User: The target is a DUF4325 domain-containing protein from Pseudomonadota, possibly just one domain of it, and the binder is a nanobody.

Target sequence: MKSLIEINISKQFSREPAGRFPTDGPFCGEIFRKEFLIPALAQGERVVVILDGTEGYGSSFLDESFGGLVRNEGFNSEELHRRITIVSQEDESLSEEVWDYVDTAKPRAK

Starting nanobody: QVQLQESGGGLVQPGGSLRLSCAASGTDFPLFEMGWYRQAPGKERELVASIIASFLTNYAESVEGRFTISRDNVKNTLYLQMNSLKPEDTAMYYCRDEPSDSWGQGTQVTVSS

Co-folded model of the target and the binder:
Amino acid sequence: MKSLIEINISKQFSREPAGRFPTDGPFCGEIFRKEFLIPALAQGERVVVILDGTEGYGSSFLDESFGGLVRNEGFNSEELHRRITIVSQEDESLSEEVWDYVDTAKPRAK
Amino acid sequence: QVQLQESGGGLVQPGGSLRLSCAASGTDFPLFEMGWYRQAPGKERELVASIIASFLTNYAESVEGRFTISRDNVKNTLYLQMNSLKPEDTAMYYCRDEPSDSWGQGTQVTVSS
């Protein structure tokens, strides 16, 4: 297990992330969660996610990416606060938005 | 920093086949969106094939049905299987990691009798 894993969305995933599900396009929140966040949380004790460098973020993308960790993947908010750091220097409000989605999400029935 | 290295080019006869490889290093993740490009002498570099994740593929019209892009996430390696090669396919072939705009050094493909 690595001590720290870094994800840079604009450099590794897309400069135009958008949408919630694959039916919205390939750069959606569900794919980002499953292909980047889940592997990072499995391999690293801490994960840094860099939001800077994109053309912006919609609420659907952020909610499905991060809120989906709680709803669909079995994480809880306390664990995610300890393990994930959001870096968003271009728009500091995005970090607050991400944590609001995480903090208000509820686990879904299997 | 993502680093890419192509291999597998060479000289083949028309109708022959080659398999190009692109090995990726310098990253903790399988590359997400990748492409193969080619540049013939005196022409602009053009997209040949692309792949997003492991399943969303796209091809230039001139190679569709003859070329197949694929990847091995364990080896973090991109492939281009080139069948039914034509002299018009002669070019330097490059792989690219699309989000980071990182390129390999290229591998030469020459189709000549």

What is the site like?

Model: The target offers helical residues S10 to F13, I31, E35, F36, P39, A40 and Q43, strand residues I5 and I7, and loop residues R15, P26 and F27. Much of this is hydrophobic, with polar side chains mixed in. Numbering is sequential along each chain, with no antibody scheme. Every structure and verdict here comes from computation, not from measured binding.

User: Each round is compared with the incumbent, the best design so far. What does the first mutation, S100I, do? Binder S100, in CDR3, forms a backbone-to-backbone hydrogen bond with target K11.

Model: It is predicted to be severely damaging, and the model cannot place the nanobody reliably. Isoleucine keeps the backbone groups needed for that bond, so the contact alone does not explain the loss.

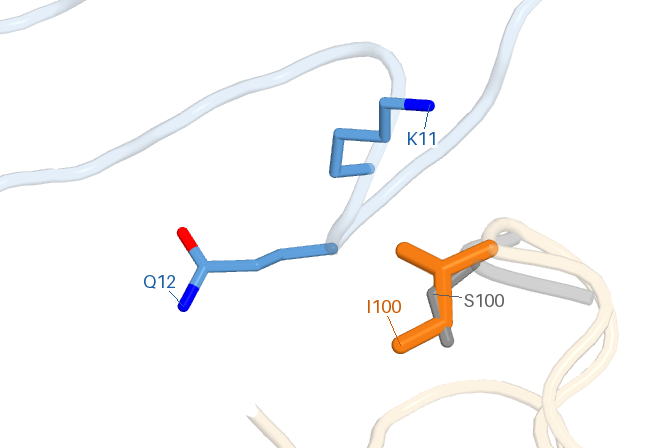
S100I laid onto the earlier pose near target K11 and Q12, with the old side chain gray, the new one orange and target residues blue. These views use one predicted model apiece and draw its polar contacts as dashes; the discussion ignores those that don't recur across predictions.

User: What about F29N? Binder F29, in CDR1, rests against target I5, I7, F36 and A40.

Model: The variant scores far below the incumbent. No trustworthy arrangement of the complex emerges. A small amide replaces a large ring on a hydrophobic patch, and this design presumably cannot spare that packing.

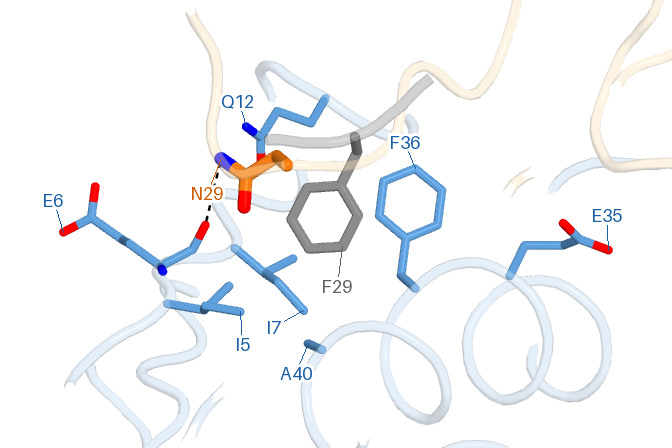
F29N with target I5, I7, F36 and A40.

User: Next door in CDR1, binder D28 forms a salt bridge with target K2. How does D28V fare?

Model: It is predicted to destabilize the complex greatly, leaving the binding mode uncertain. Valine cannot pair with lysine's charge, and the starting design may depend on that pairing.

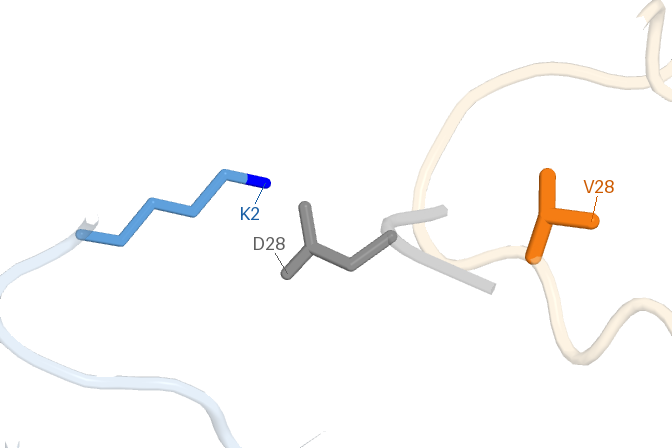
D28V laid onto the earlier pose beside target K2.

User: And F32P? Binder F32, also in CDR1, sits among target F13, F27, I31 and F36.

Model: The modelled interaction gets much weaker, with no dependable docking. Proline cannot reach into that cluster as a phenyl ring does, and it may also distort the loop.

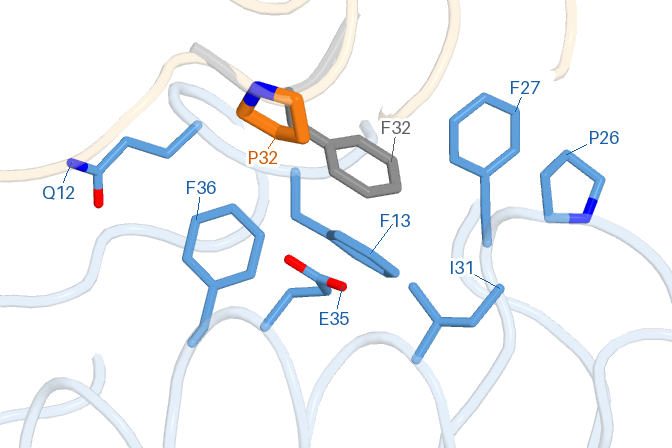
F32P laid onto the earlier pose among target F13, F27, I31 and F36.

User: Binder E33, in CDR1, lies against target F27. What happens with E33Y?

Model: This mutation is predicted to be advantageous, and the variant becomes the incumbent. Binder Y33 touches the same target F27. An aromatic ring is probably a better neighbor for phenylalanine than a carboxylate, which is costly to shield from water.

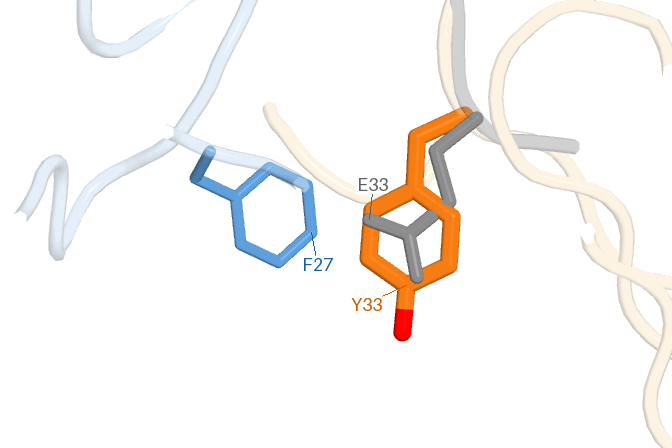
E33Y beside target F27.

User: With Y33 in place, the next round repeats F29N, replacing the ring that lies on target I5, I7, F36 and A40. What is the result?

Model: Here it is predicted to strengthen binding, making E33Y+F29N the incumbent. Binder N29 hydrogen-bonds to target Q12 and the backbone of target E6, and touches target Q12 and F36. Its binder neighbors join in: T27 hydrogen-bonds to target Q12, D28 leans on target K2, and P30 meets target F36. The only difference from the earlier attempt is Y33, which may hold the nanobody well enough for CDR1 to settle into new contacts.

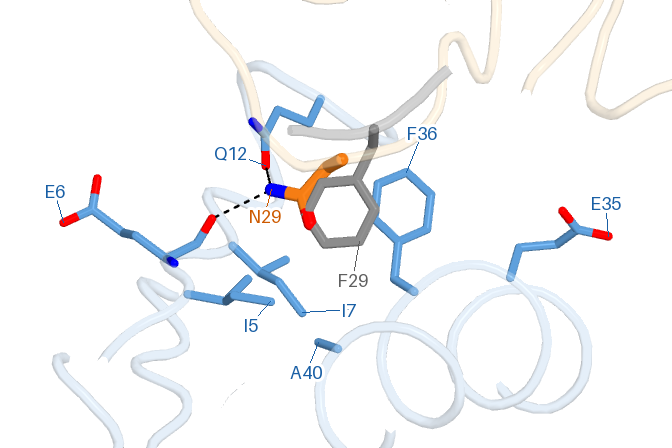
F29N with target E6, Q12 and F36.

User: In CDR3, binder P99 nestles against target K11, Q12 and F13. What does P99Y do?

Model: It scores far below the incumbent, and the nanobody's position becomes doubtful. Tyrosine is much bulkier and lacks proline's backbone constraint, so either fit or loop shape could be responsible.

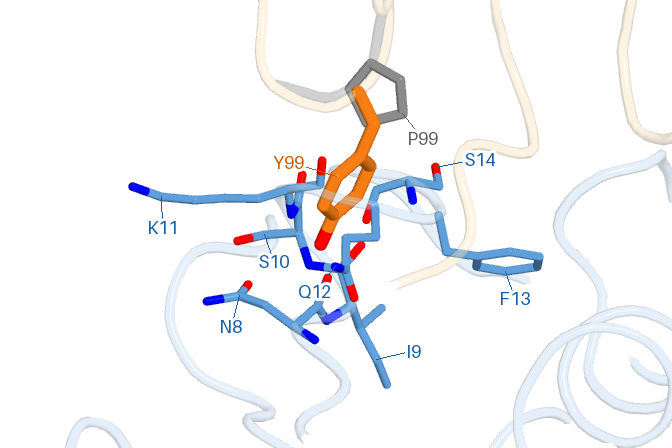
P99Y laid onto the earlier pose near target K11, Q12 and F13.

User: How about N29A? Binder N29 has those hydrogen bonds to target E6 and Q12, and contacts target F36.

Model: The modelled interaction gets weaker. Binder A29 merely touches target Q12, with the hydrogen bonds and the target F36 contact gone. This suggests that the amide contributes something itself, beyond being smaller than phenylalanine.

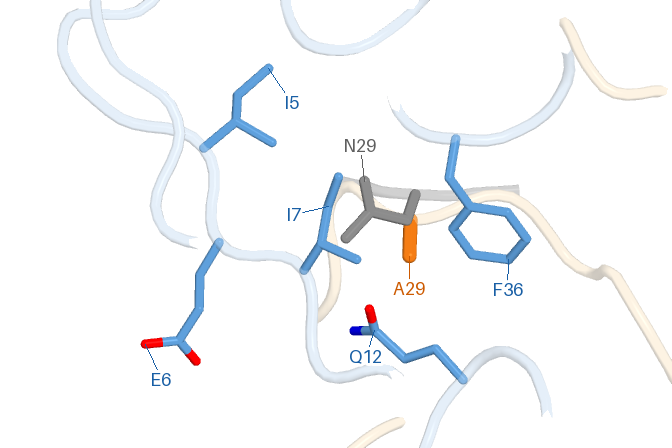
N29A with target E6, Q12 and F36.

User: Suppose binder P99, against target K11, Q12 and F13, changes through P99N instead?

Model: That is predicted to weaken binding drastically, and no reliable complex is found. Asparagine is far smaller than tyrosine, so bulk alone is an unlikely explanation. Both lack proline's compact, rigid ring.

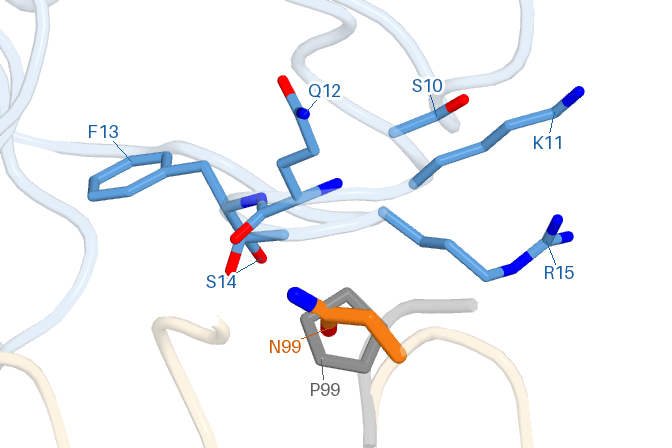
P99N near target K11, Q12 and F13.

User: Binder D28 still touches target K2 and forms its salt bridge. What does D28V do on the E33Y+F29N background?

Model: It is predicted to stabilize the complex, so E33Y+F29N+D28V takes over as incumbent. Binder V28 lies on target F36, P39 and A40, a nonpolar surface suited to valine. Binder N29 trades its hydrogen bonds with target E6 and Q12 for bonds to the side chain and backbone of target E35. Binder T27 loses its hydrogen bond to target Q12 but rests against it. Plausibly valine can now use part of the patch that binder F29 occupied in the earlier attempt.

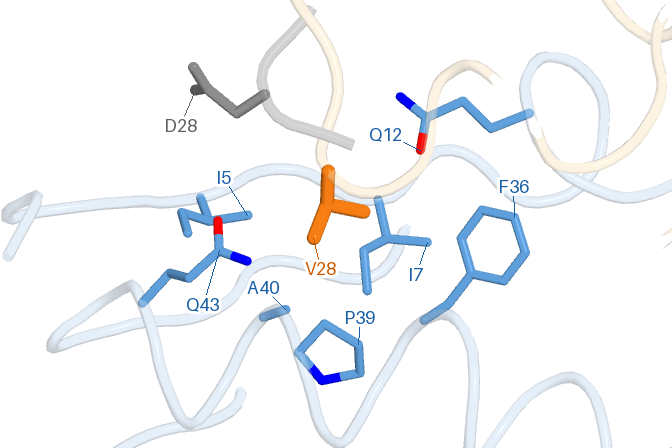
D28V with target F36, P39 and A40.

User: Binder F32 now contacts target F13, F27, I31, E35 and F36. What comes of F32Y?

Model: The prediction is that it is very damaging. Binder Y32 keeps those neighbors and adds a hydrogen bond to the backbone of target P26, while binder V28 loses target F36. The hydroxyl may be awkward to accommodate in a snug hydrophobic pocket, so an extra hydrogen bond need not mean a better interface.

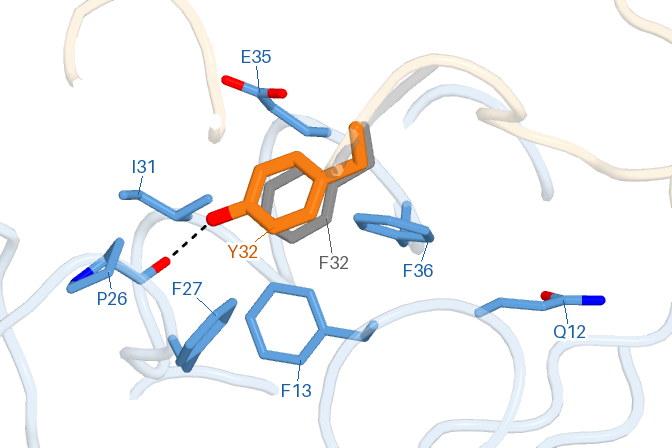
F32Y with target F13, P26, F27, I31 and F36.

User: Binder S100 touches target K11 and shares the backbone hydrogen bond with it. How does S100I do on this incumbent?

Model: It is predicted to be tolerated, scoring about level, and the incumbent stays. Binder I100 keeps the backbone bond and leans on target Q12. Binder A53 gains contact with target E35, while binder I52 loses target F27. A backbone bond can survive a side-chain swap, and this improved interface perhaps absorbs a disturbance that the starting one could not.

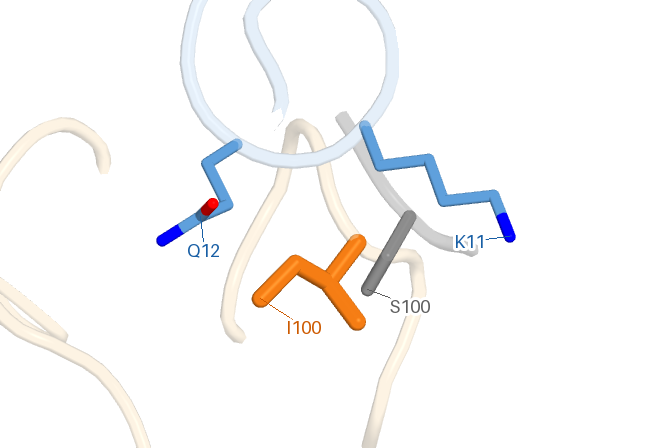
S100I beside target K11 and Q12.

User: In CDR2, binder I52 sits against target P26 and F27. What about I52T?

Model: The modelled interaction gets far weaker, and the docking is no longer credible. Threonine is also branched, but shorter and more polar, so it probably covers those nonpolar rings poorly.

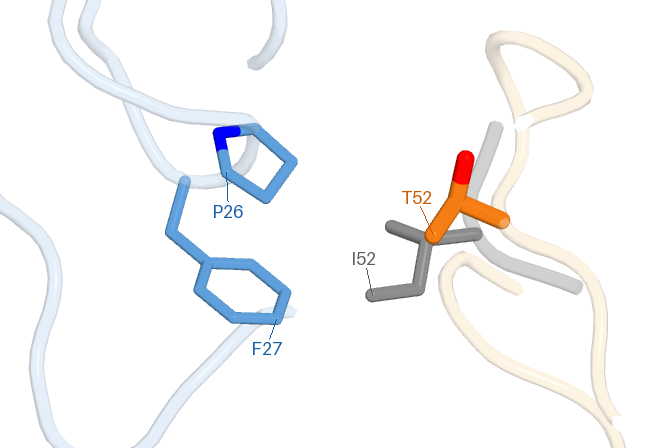
I52T laid onto the earlier pose beside target P26 and F27.

User: What does P99Q do to binder P99's contacts with target K11, Q12 and F13?

Model: It is predicted to destabilize the complex heavily. Binder Q99 touches target Q12 and hydrogen-bonds to the backbone of target F13. However, binder S100 loses its backbone bond to target K11, and binder V28 loses target F36. Taken with the tyrosine and asparagine results, this suggests that proline both fits the surface and shapes CDR3 for its neighbor's hydrogen bond.

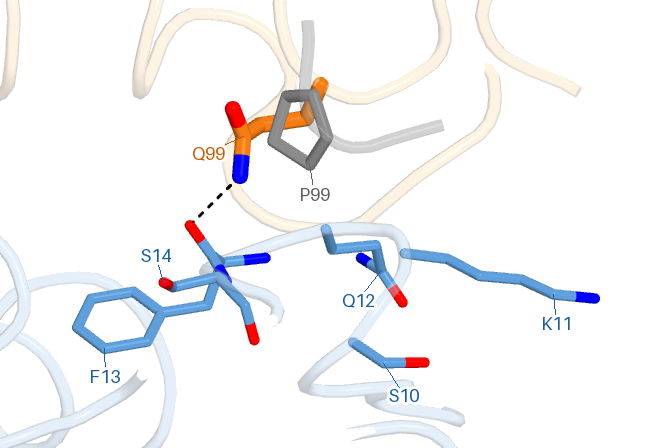
P99Q near target K11, Q12 and F13.

User: Binder V28 lies on target F36, P39 and A40. How does V28A compare?

Model: It scores below the incumbent. Binder A28 only grazes target I5 and E6. Alanine seems too short to hold the helical patch, which implies that valine supplies useful packing as well as removing aspartate's charge.

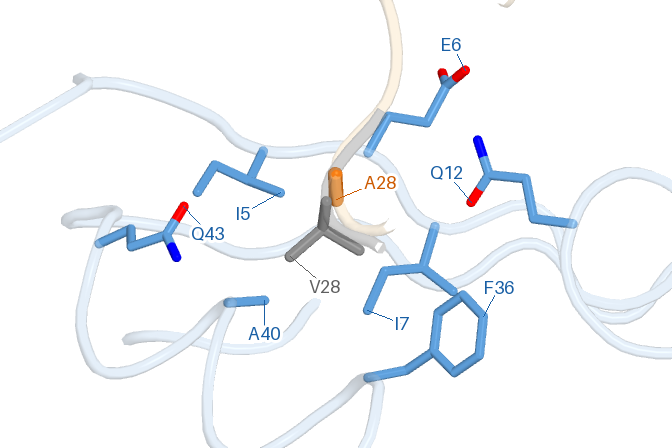
V28A with target I5, E6, F36 and A40.

User: And F32W, where binder F32 sits among target F13, F27, I31, E35 and F36?

Model: It is predicted to weaken binding greatly. Binder W32 reaches the same residues, but the nanobody shifts. Binder V28 gains contact and a backbone hydrogen bond with target Q43, and binder A53 meets target E35. Meanwhile binder T27 loses target Q12, and binder V28 and N29 both lose target F36. The larger ring probably pushes CDR1 out of place.

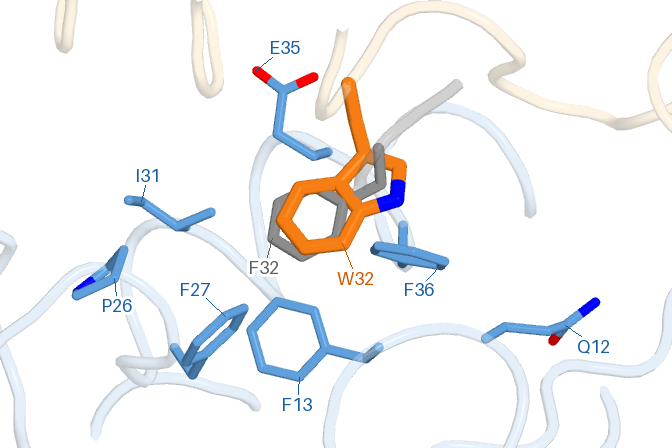
F32W among target F13, F27, I31, E35 and F36.

User: Which design is best overall?

Model: The nanobody with E33Y+F29N+D28V, all in CDR1. It scores far above the start, and its interface is predicted with confidence.

Final sequence: QVQLQESGGGLVQPGGSLRLSCAASGTVNPLFYMGWYRQAPGKERELVASIIASFLTNYAESVEGRFTISRDNVKNTLYLQMNSLKPEDTAMYYCRDEPSDSWGQGTQVTVSS

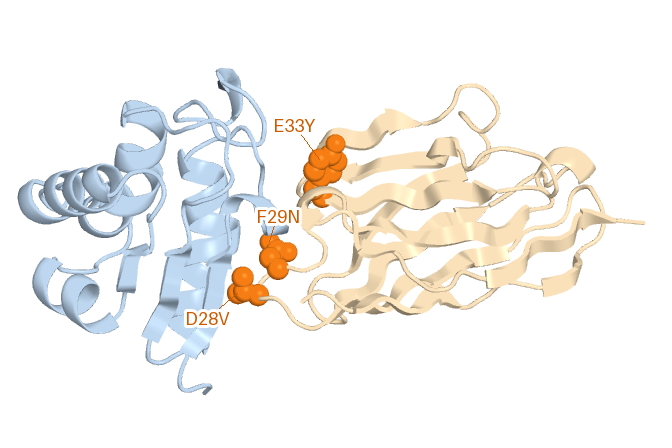
The whole final complex, with the target pale blue, the binder pale orange and the side chains that differ from the start as orange spheres.

User: So what does this target want from a binder?

Model: The predictions favor phenylalanine at binder position 32, among target F13, F27, I31 and F36, and proline at binder position 99, against target K11 to F13. They favor nonpolar cover for target P26 and F27 from binder I52, with aromatic binder Y33 also meeting target F27. Binder position 28 does best with valine on target F36, P39 and A40, and position 29 with an amide that hydrogen-bonds to target E35. Binder position 100 contributes a backbone bond to target K11, with serine or isoleucine in the improved design. Binder F55 on target I31, binder L56 on target P26 and a salt bridge from framework R71 to target E35 also appear in the model, though no mutation tests them.

The predictions disfavor proline or larger rings at binder position 32, replacing binder P99, threonine at binder position 52, and alanine at binder position 28 or 29. Context matters too: F29N is favored only once binder Y33 is present, and D28V only on top of both, so neither is supported as a lone change to the starting nanobody.